Client: The target is a MerR family transcriptional regulator from a Candidate Phyla bacterium, and the starting binder is an antibody Fv with a heavy chain (HC) and a light chain (LC).
Target sequence: MMEKLFYSISEVSEMFEIPAHVLRYWEKEFPFLNPKKNRVGRRIYTEKEIEIVRLIKHLLYDEGYTIDGARKKILRKRGSIQLRLDEEGVARYELKKIKEELKSILKKLEG
Starting HC and LC sequences: VH: EVQLVESGGGLVQPGKSLKLSCEASGFTSNNDYAHWVRQAPGRGLESVAYIELDSDITKYADAVKGRFTVSRDNAKNLLFLQMNILKSEDTAMYYCARGYNALTYWGQGTMVTVSS VL: DIQMTQSPSSLPASLGDRVTINCQASQDIDDYLNWYQQKPGKAPKLLIYYAAYLADGVPSRFSGSGSGRDSSFTISSLESEDIGSYYCQQLLYWPVTFGPGTKLEIK
Structures and outcomes here are all computed, not measured; every verdict on binding is a prediction that rests on a modeled score for the interface.

Client: Counting straight along each chain, the first candidate pairs HC Tyr50Trp with LC Tyr93Arg. HC Tyr50, in the second heavy-chain loop, lies against target Leu5. LC Tyr93, in the third light-chain loop, covers target Met2 and Lys4. How does the pair fare?

Consultant: It is predicted to bind far more weakly than the start, which remains the current lead. Neither new side chain settles into a reliable modeled position. Arg93 brings positive charge close to target Lys4 and gives up an aromatic ring, a likely handicap, but the pair cannot show which substitution does the harm.

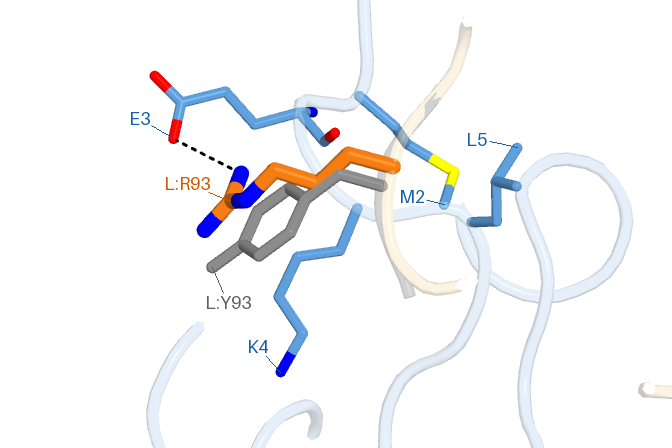
Close-up of LC Tyr93Arg near target Met2, Glu3, Lys4 and Leu5, with the old side chain gray, the new one orange and the target's residues blue. Throughout, dashed lines are the polar contacts of just the one model drawn; a bond that most other predictions lack is treated as absent in the text.

Client: What if position 93 carries the opposite charge? This candidate combines LC Tyr93Glu with LC Asp31Gln. LC Asp31, in the first light-chain loop, forms a salt bridge with target Arg42.

Consultant: Predicted affinity falls sharply, and the current lead stays. Again, neither replacement is placed with confidence. Glutamate could in principle attract target Lys4, yet it lacks tyrosine's broad aromatic surface. Asp31Gln also removes the charge that pairs with Arg42, so the blame cannot be divided.

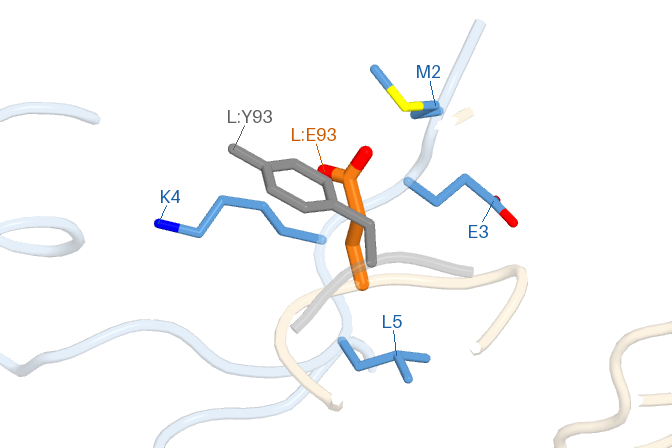
Close-up of LC Tyr93Glu with target Met2, Glu3, Lys4 and Leu5.

Client: Next is a single substitution in the second light-chain loop, LC Tyr53Met. The tyrosine rests against target Val40.

Consultant: The change is computed to be neutral, so the current lead keeps Tyr53. Met53 still touches target Val40, and the backbone of HC Asn31 gains a hydrogen bond to target Lys36. Probably either side chain offers enough nonpolar surface for a valine.

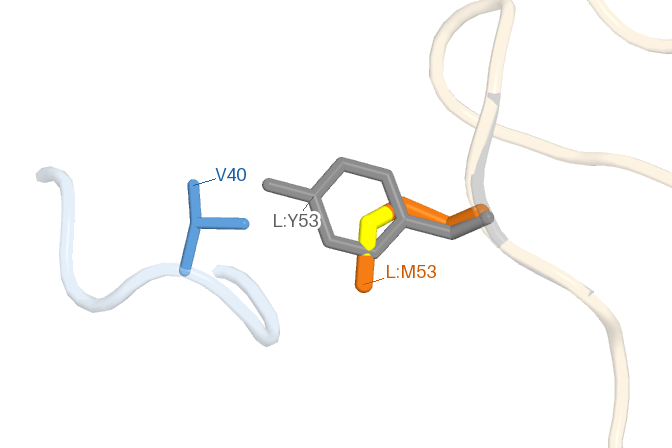
Close-up of LC Tyr53Met beside target Val40.

Client: The following candidate joins HC Ile57Pro to LC Tyr32Ile. HC Ile57, in the second heavy-chain loop, lies along target Glu47 and Lys48. LC Tyr32, in the first light-chain loop, sits against target Phe6.

Consultant: This one underperforms the current lead in silico, so neither substitution is kept. Pro57 holds on to target Glu47 but loses Lys48, while Ile32 has no lasting contact with the target. Losing an aromatic partner for Phe6 may matter, though the two effects cannot be separated here.

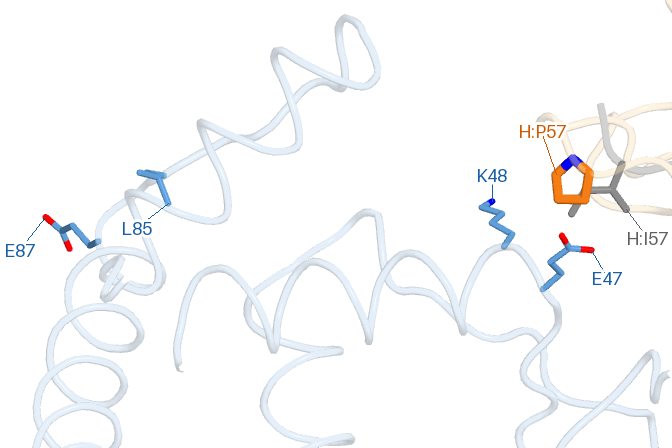
Close-up of HC Ile57Pro with target Glu47, Lys48, Leu85 and Glu87.

Client: Now LC Tyr93Ser, on its own. The tyrosine still covers target Met2 and Lys4 in the current lead. What does a small polar side chain do there?

Consultant: It is computed to be strongly unfavorable, and the lead does not change. Ser93 has no dependable modeled position. With nothing else altered, the loss traces to this residue, and the likely reason is that serine is too small to replace the tyrosine's aromatic surface.

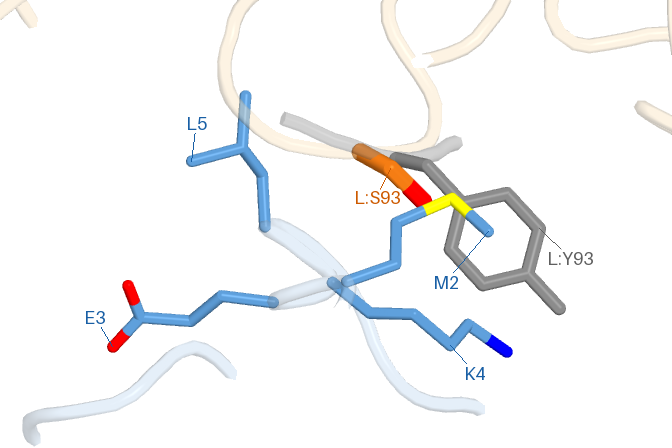
Close-up of LC Tyr93Ser with target Met2, Glu3, Lys4 and Leu5.

Client: Two substitutions in the second heavy-chain loop come next, HC Asp54Tyr and HC Asp56Tyr. Asp54 forms salt bridges with target Lys36 and Lys48, whereas Asp56 only grazes target Arg84.

Consultant: The pair is predicted to weaken binding, and both aspartates stay in the current lead. Neither tyrosine is modeled with confidence. A plausible cause is the removal of negative charge facing basic target residues, with Asp54 having more to lose, but the two are not tested apart.

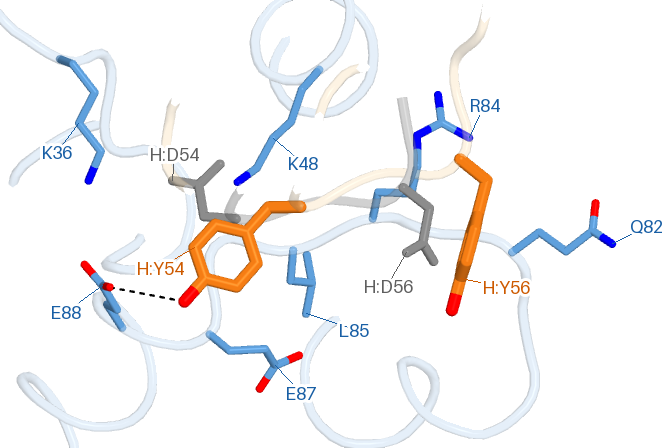
Close-up of HC Asp54Tyr and HC Asp56Tyr with target Lys36, Lys48, Gln82, Arg84, Leu85, Glu87 and Glu88.

Client: What about LC Asp56Gly, in the second light-chain loop? That aspartate has only a marginal contact with target Arg39.

Consultant: Predicted affinity holds level, so the current lead is retained unchanged. Gly56 makes no lasting contact, though LC Tyr50 picks up a hydrogen bond to target Arg42. Little was at stake in the original contact, which fits the flat result.

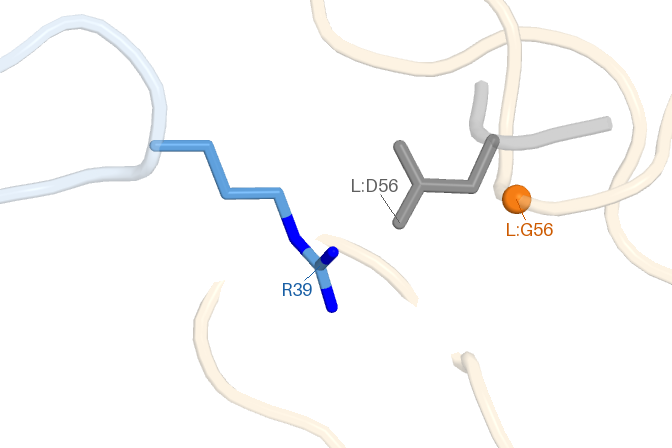
Close-up of LC Asp56Gly near target Arg39.

Client: The next candidate carries HC Tyr100Trp and LC Trp94Phe, one in each chain's third loop. HC Tyr100 lies against target Lys36. LC Trp94 touches target Leu5 and shares a backbone-to-backbone hydrogen bond with target Glu3.

Consultant: It outperforms the lead in silico, so both substitutions carry forward. Trp100 reaches target Ile44 as well as Lys36, and Phe94 preserves both of the old contacts. Elsewhere, the backbone of HC Asn31 bonds to target Lys36, and the side chain of HC Asp62 bonds to the backbone of target Met1. Tryptophan's larger nonpolar surface may help, but the gain belongs to the pair.

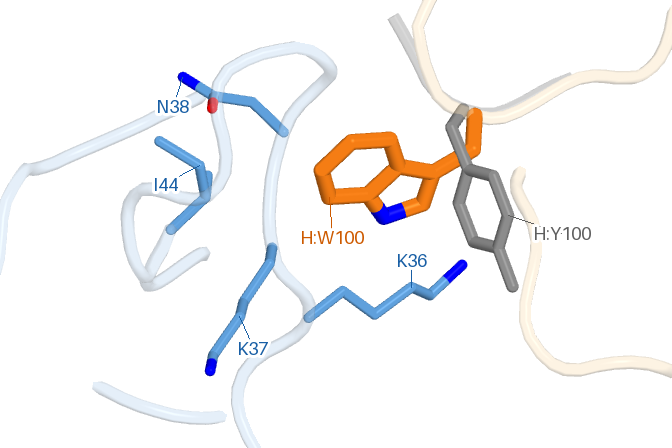
Close-up of HC Tyr100Trp with target Lys36, Lys37, Asn38 and Ile44.

Client: From that new lead, HC Asp56Gln is combined with LC Leu92Val. HC Asp56 now has no lasting target contact. LC Leu92, in the third light-chain loop, lies against target Lys4 and Phe6, and its backbone bonds to that of target Leu5.

Consultant: The combination is predicted to bind much more weakly, and the current lead stands. Neither new residue has a trustworthy modeled position. Valine's smaller side chain may fill the space by Phe6 less well; even so, the paired design leaves that unproven.

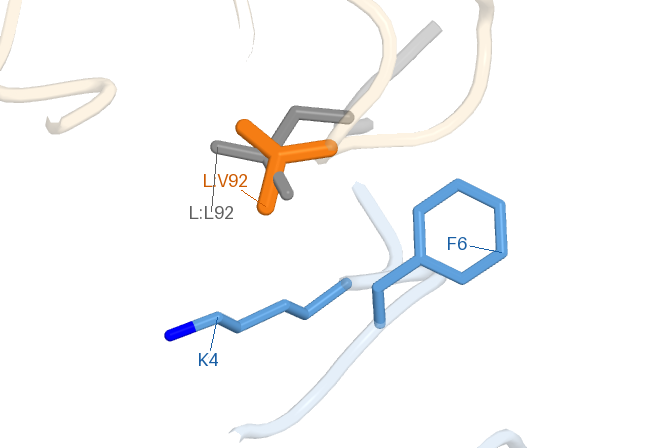
Close-up of LC Leu92Val with target Lys4 and Phe6.

Client: Then HC Trp100Asp with LC Leu91Tyr. Trp100 contacts target Lys36 and Ile44, and LC Leu91, also in the third light-chain loop, contacts target Phe6.

Consultant: The candidate is predicted to bind about as tightly as the current lead, which keeps Trp100 and Leu91. Asp100 has no lasting contact, while Tyr91 still meets Phe6. LC Tyr53 gains target Val40 as LC Tyr50 loses target Arg39. Tyr91 may offset the loss of Trp100, but the contacts do not settle it.

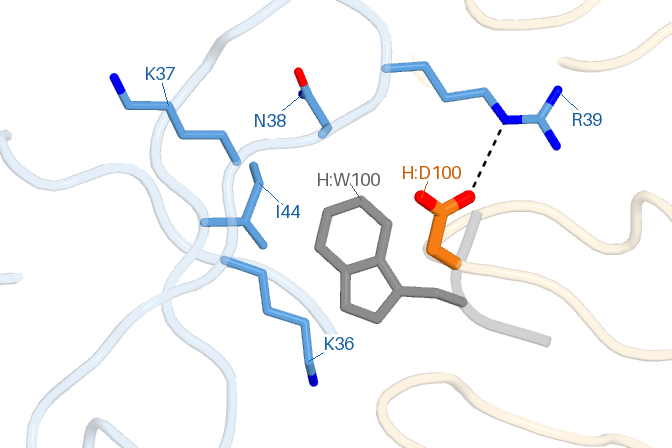
Close-up of HC Trp100Asp with target Lys36, Lys37, Asn38, Arg39 and Ile44.

Client: A single substitution follows in the second heavy-chain loop, HC Glu52Ile. The glutamate hydrogen-bonds to target Thr46.

Consultant: This substitution is predicted to strengthen binding, and Ile52 joins the lead. It trades the Thr46 bond for contact with target Lys48, and the whole pose shifts. The side chains of HC Asn31 and HC Tyr33 gain hydrogen bonds, to target Lys36 and to the backbone of target Leu5 respectively, and Tyr33 also lies against Leu5. In exchange, HC Lys59 leaves Leu5, HC Asp62 loses its bond to Met1, and HC Trp100 leaves Ile44. Isoleucine may suit the nonpolar stretch of the lysine side chain, but the shift probably contributes too.

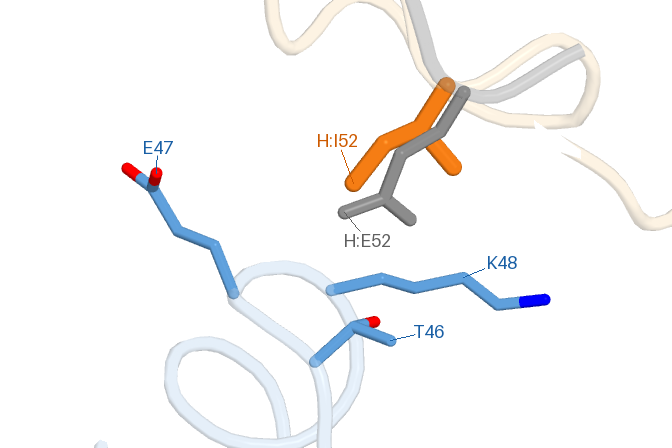
Close-up of HC Glu52Ile with target Thr46, Glu47 and Lys48.

Client: Back to the first light-chain loop, with LC Tyr32Asn alone. The tyrosine sits against target Phe6.

Consultant: Predicted affinity drops by a wide margin, so Tyr32 remains in the current lead. Asn32 makes no lasting contact with the target. A small polar side chain is presumably a poor partner for phenylalanine.

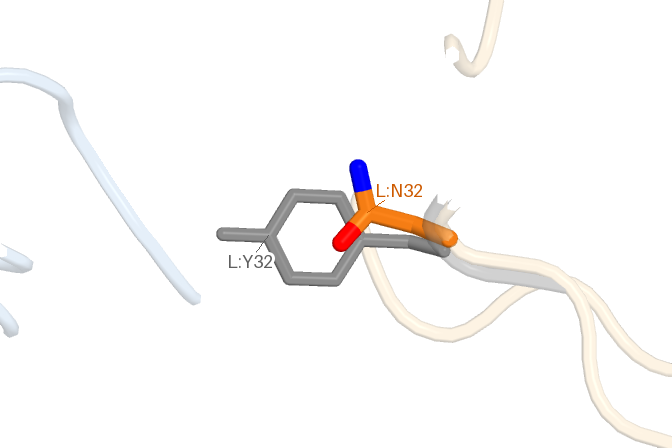
Close-up of LC Tyr32Asn, with no target residue close enough to be drawn.

Client: And LC Tyr32Asp, replacing the same Phe6 contact with a charged side chain?

Consultant: That is also computed to be highly unfavorable, leaving the lead as it was. Asp32 has only a trace of contact with target Phe6, and neighboring LC Leu91 loses its own hold there. Placing a charge beside an aromatic, nonpolar residue is the likely problem.

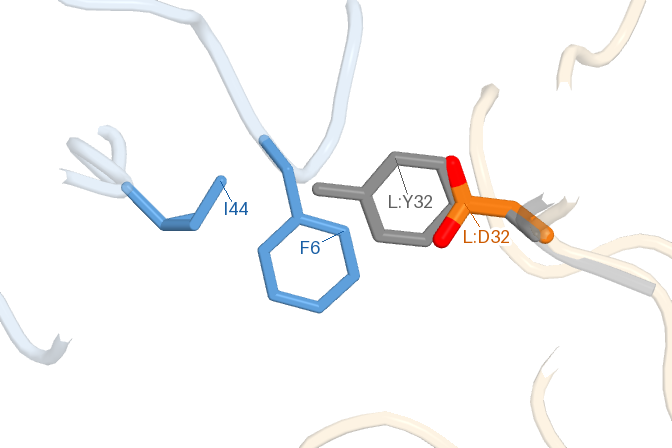
Close-up of LC Tyr32Asp with target Phe6 and Ile44.

Client: Next come LC Tyr50Asp and LC Phe94Leu. LC Tyr50, in the second light-chain loop, hydrogen-bonds to target Asn38. Phe94 keeps its backbone-to-backbone bond with target Glu3.

Consultant: The pair underperforms badly in silico, and the current lead is untouched. Locally the model looks sound: Asp50 forms a salt bridge with target Arg39, and Leu94 keeps the Glu3 bond while touching Glu3, Lys4 and Leu5. Yet HC Tyr50 loses target Leu5 and HC Ile52 loses target Lys48. Those distant losses may matter, but the contacts do not fully explain so large a drop.

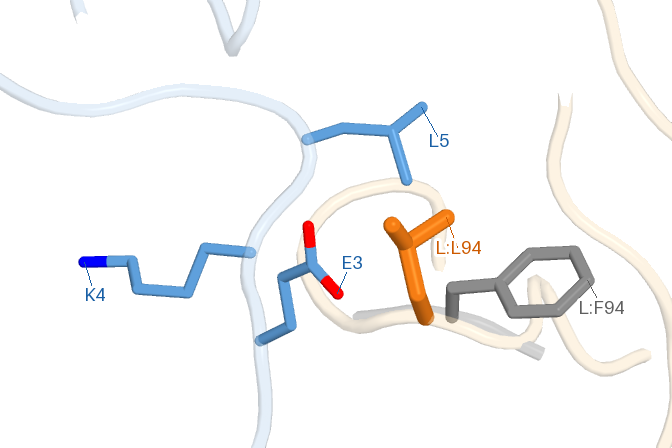
Close-up of LC Phe94Leu with target Glu3, Lys4 and Leu5.

Client: The next candidate has HC Tyr33His and LC Tyr50Thr. HC Tyr33, in the first heavy-chain loop, touches target Leu5, Phe6 and Thr46, and its side chain bonds to the backbone of Leu5. LC Tyr50 still bonds to target Asn38.

Consultant: It is predicted to bind more tightly than the lead, so both substitutions are adopted. His33 keeps only Phe6, and Thr50 has no lasting contact. HC Lys59 and LC Phe94 regain target Leu5, and HC Trp100 regains Ile44 but leaves Thr46; LC Leu91 and LC Val96 let go of Leu5. Histidine's aromatic ring can still suit Phe6, but the contacts do not show why the pair improves.

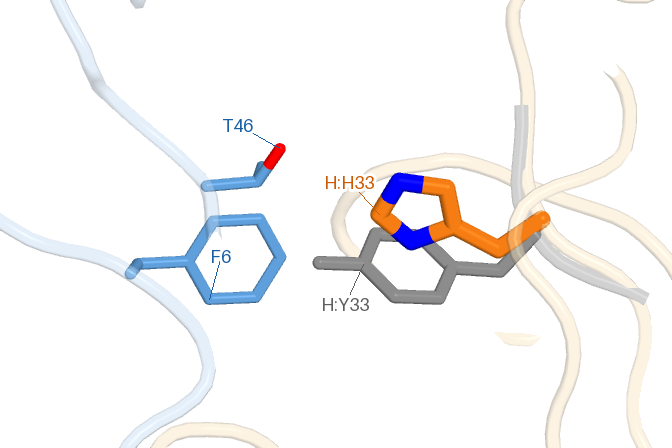
Close-up of HC Tyr33His with target Phe6 and Thr46.

Client: So which design finishes as the overall best, and what does it carry?

Consultant: This last candidate does, with a predicted affinity far above the start. It carries HC Tyr33His, HC Glu52Ile, HC Tyr100Trp, LC Tyr50Thr and LC Trp94Phe.
Final HC and LC sequences: VH: EVQLVESGGGLVQPGKSLKLSCEASGFTSNNDHAHWVRQAPGRGLESVAYIILDSDITKYADAVKGRFTVSRDNAKNLLFLQMNILKSEDTAMYYCARGWNALTYWGQGTMVTVSS VL: DIQMTQSPSSLPASLGDRVTINCQASQDIDDYLNWYQQKPGKAPKLLIYTAAYLADGVPSRFSGSGSGRDSSFTISSLESEDIGSYYCQQLLYFPVTFGPGTKLEIK

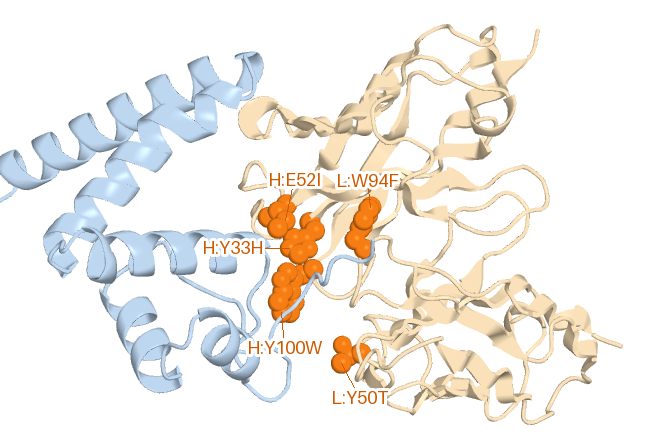
The whole final complex, with the target pale blue, the binder pale orange and the side chains that differ from the start shown as orange spheres.

Client: What, then, does this target want from a binder?

Consultant: The predictions favor aromatic side chains from the light chain over the target's first few residues. LC Tyr93, over Met2 and Lys4, is the clearest case: serine alone is very costly, and the arginine and glutamate pairs fail as well. LC Tyr32, against Phe6, is nearly as clear, since asparagine and aspartate each fail alone and isoleucine fails in a pair. Avoid small polar or charged replacements at both. Keeping LC Leu92 beside Phe6 also looks prudent, though valine there was tested only in a pair.

On the heavy chain, a nonpolar residue at position 52, against Lys48, has support from a single substitution. Negative charge at position 54 suits Lys48, but its evidence comes from a double change. HC Lys59, which pairs with Glu3 and Glu47, is untested and worth leaving alone. Tryptophan at HC 100, phenylalanine at LC 94, histidine at HC 33 and threonine at LC 50 all arrive in favorable pairs, so their separate worth is uncertain, and aspartate at HC 100 in another pair costs nothing overall. LC 53 and LC 56 look tolerant, at least of methionine and glycine respectively.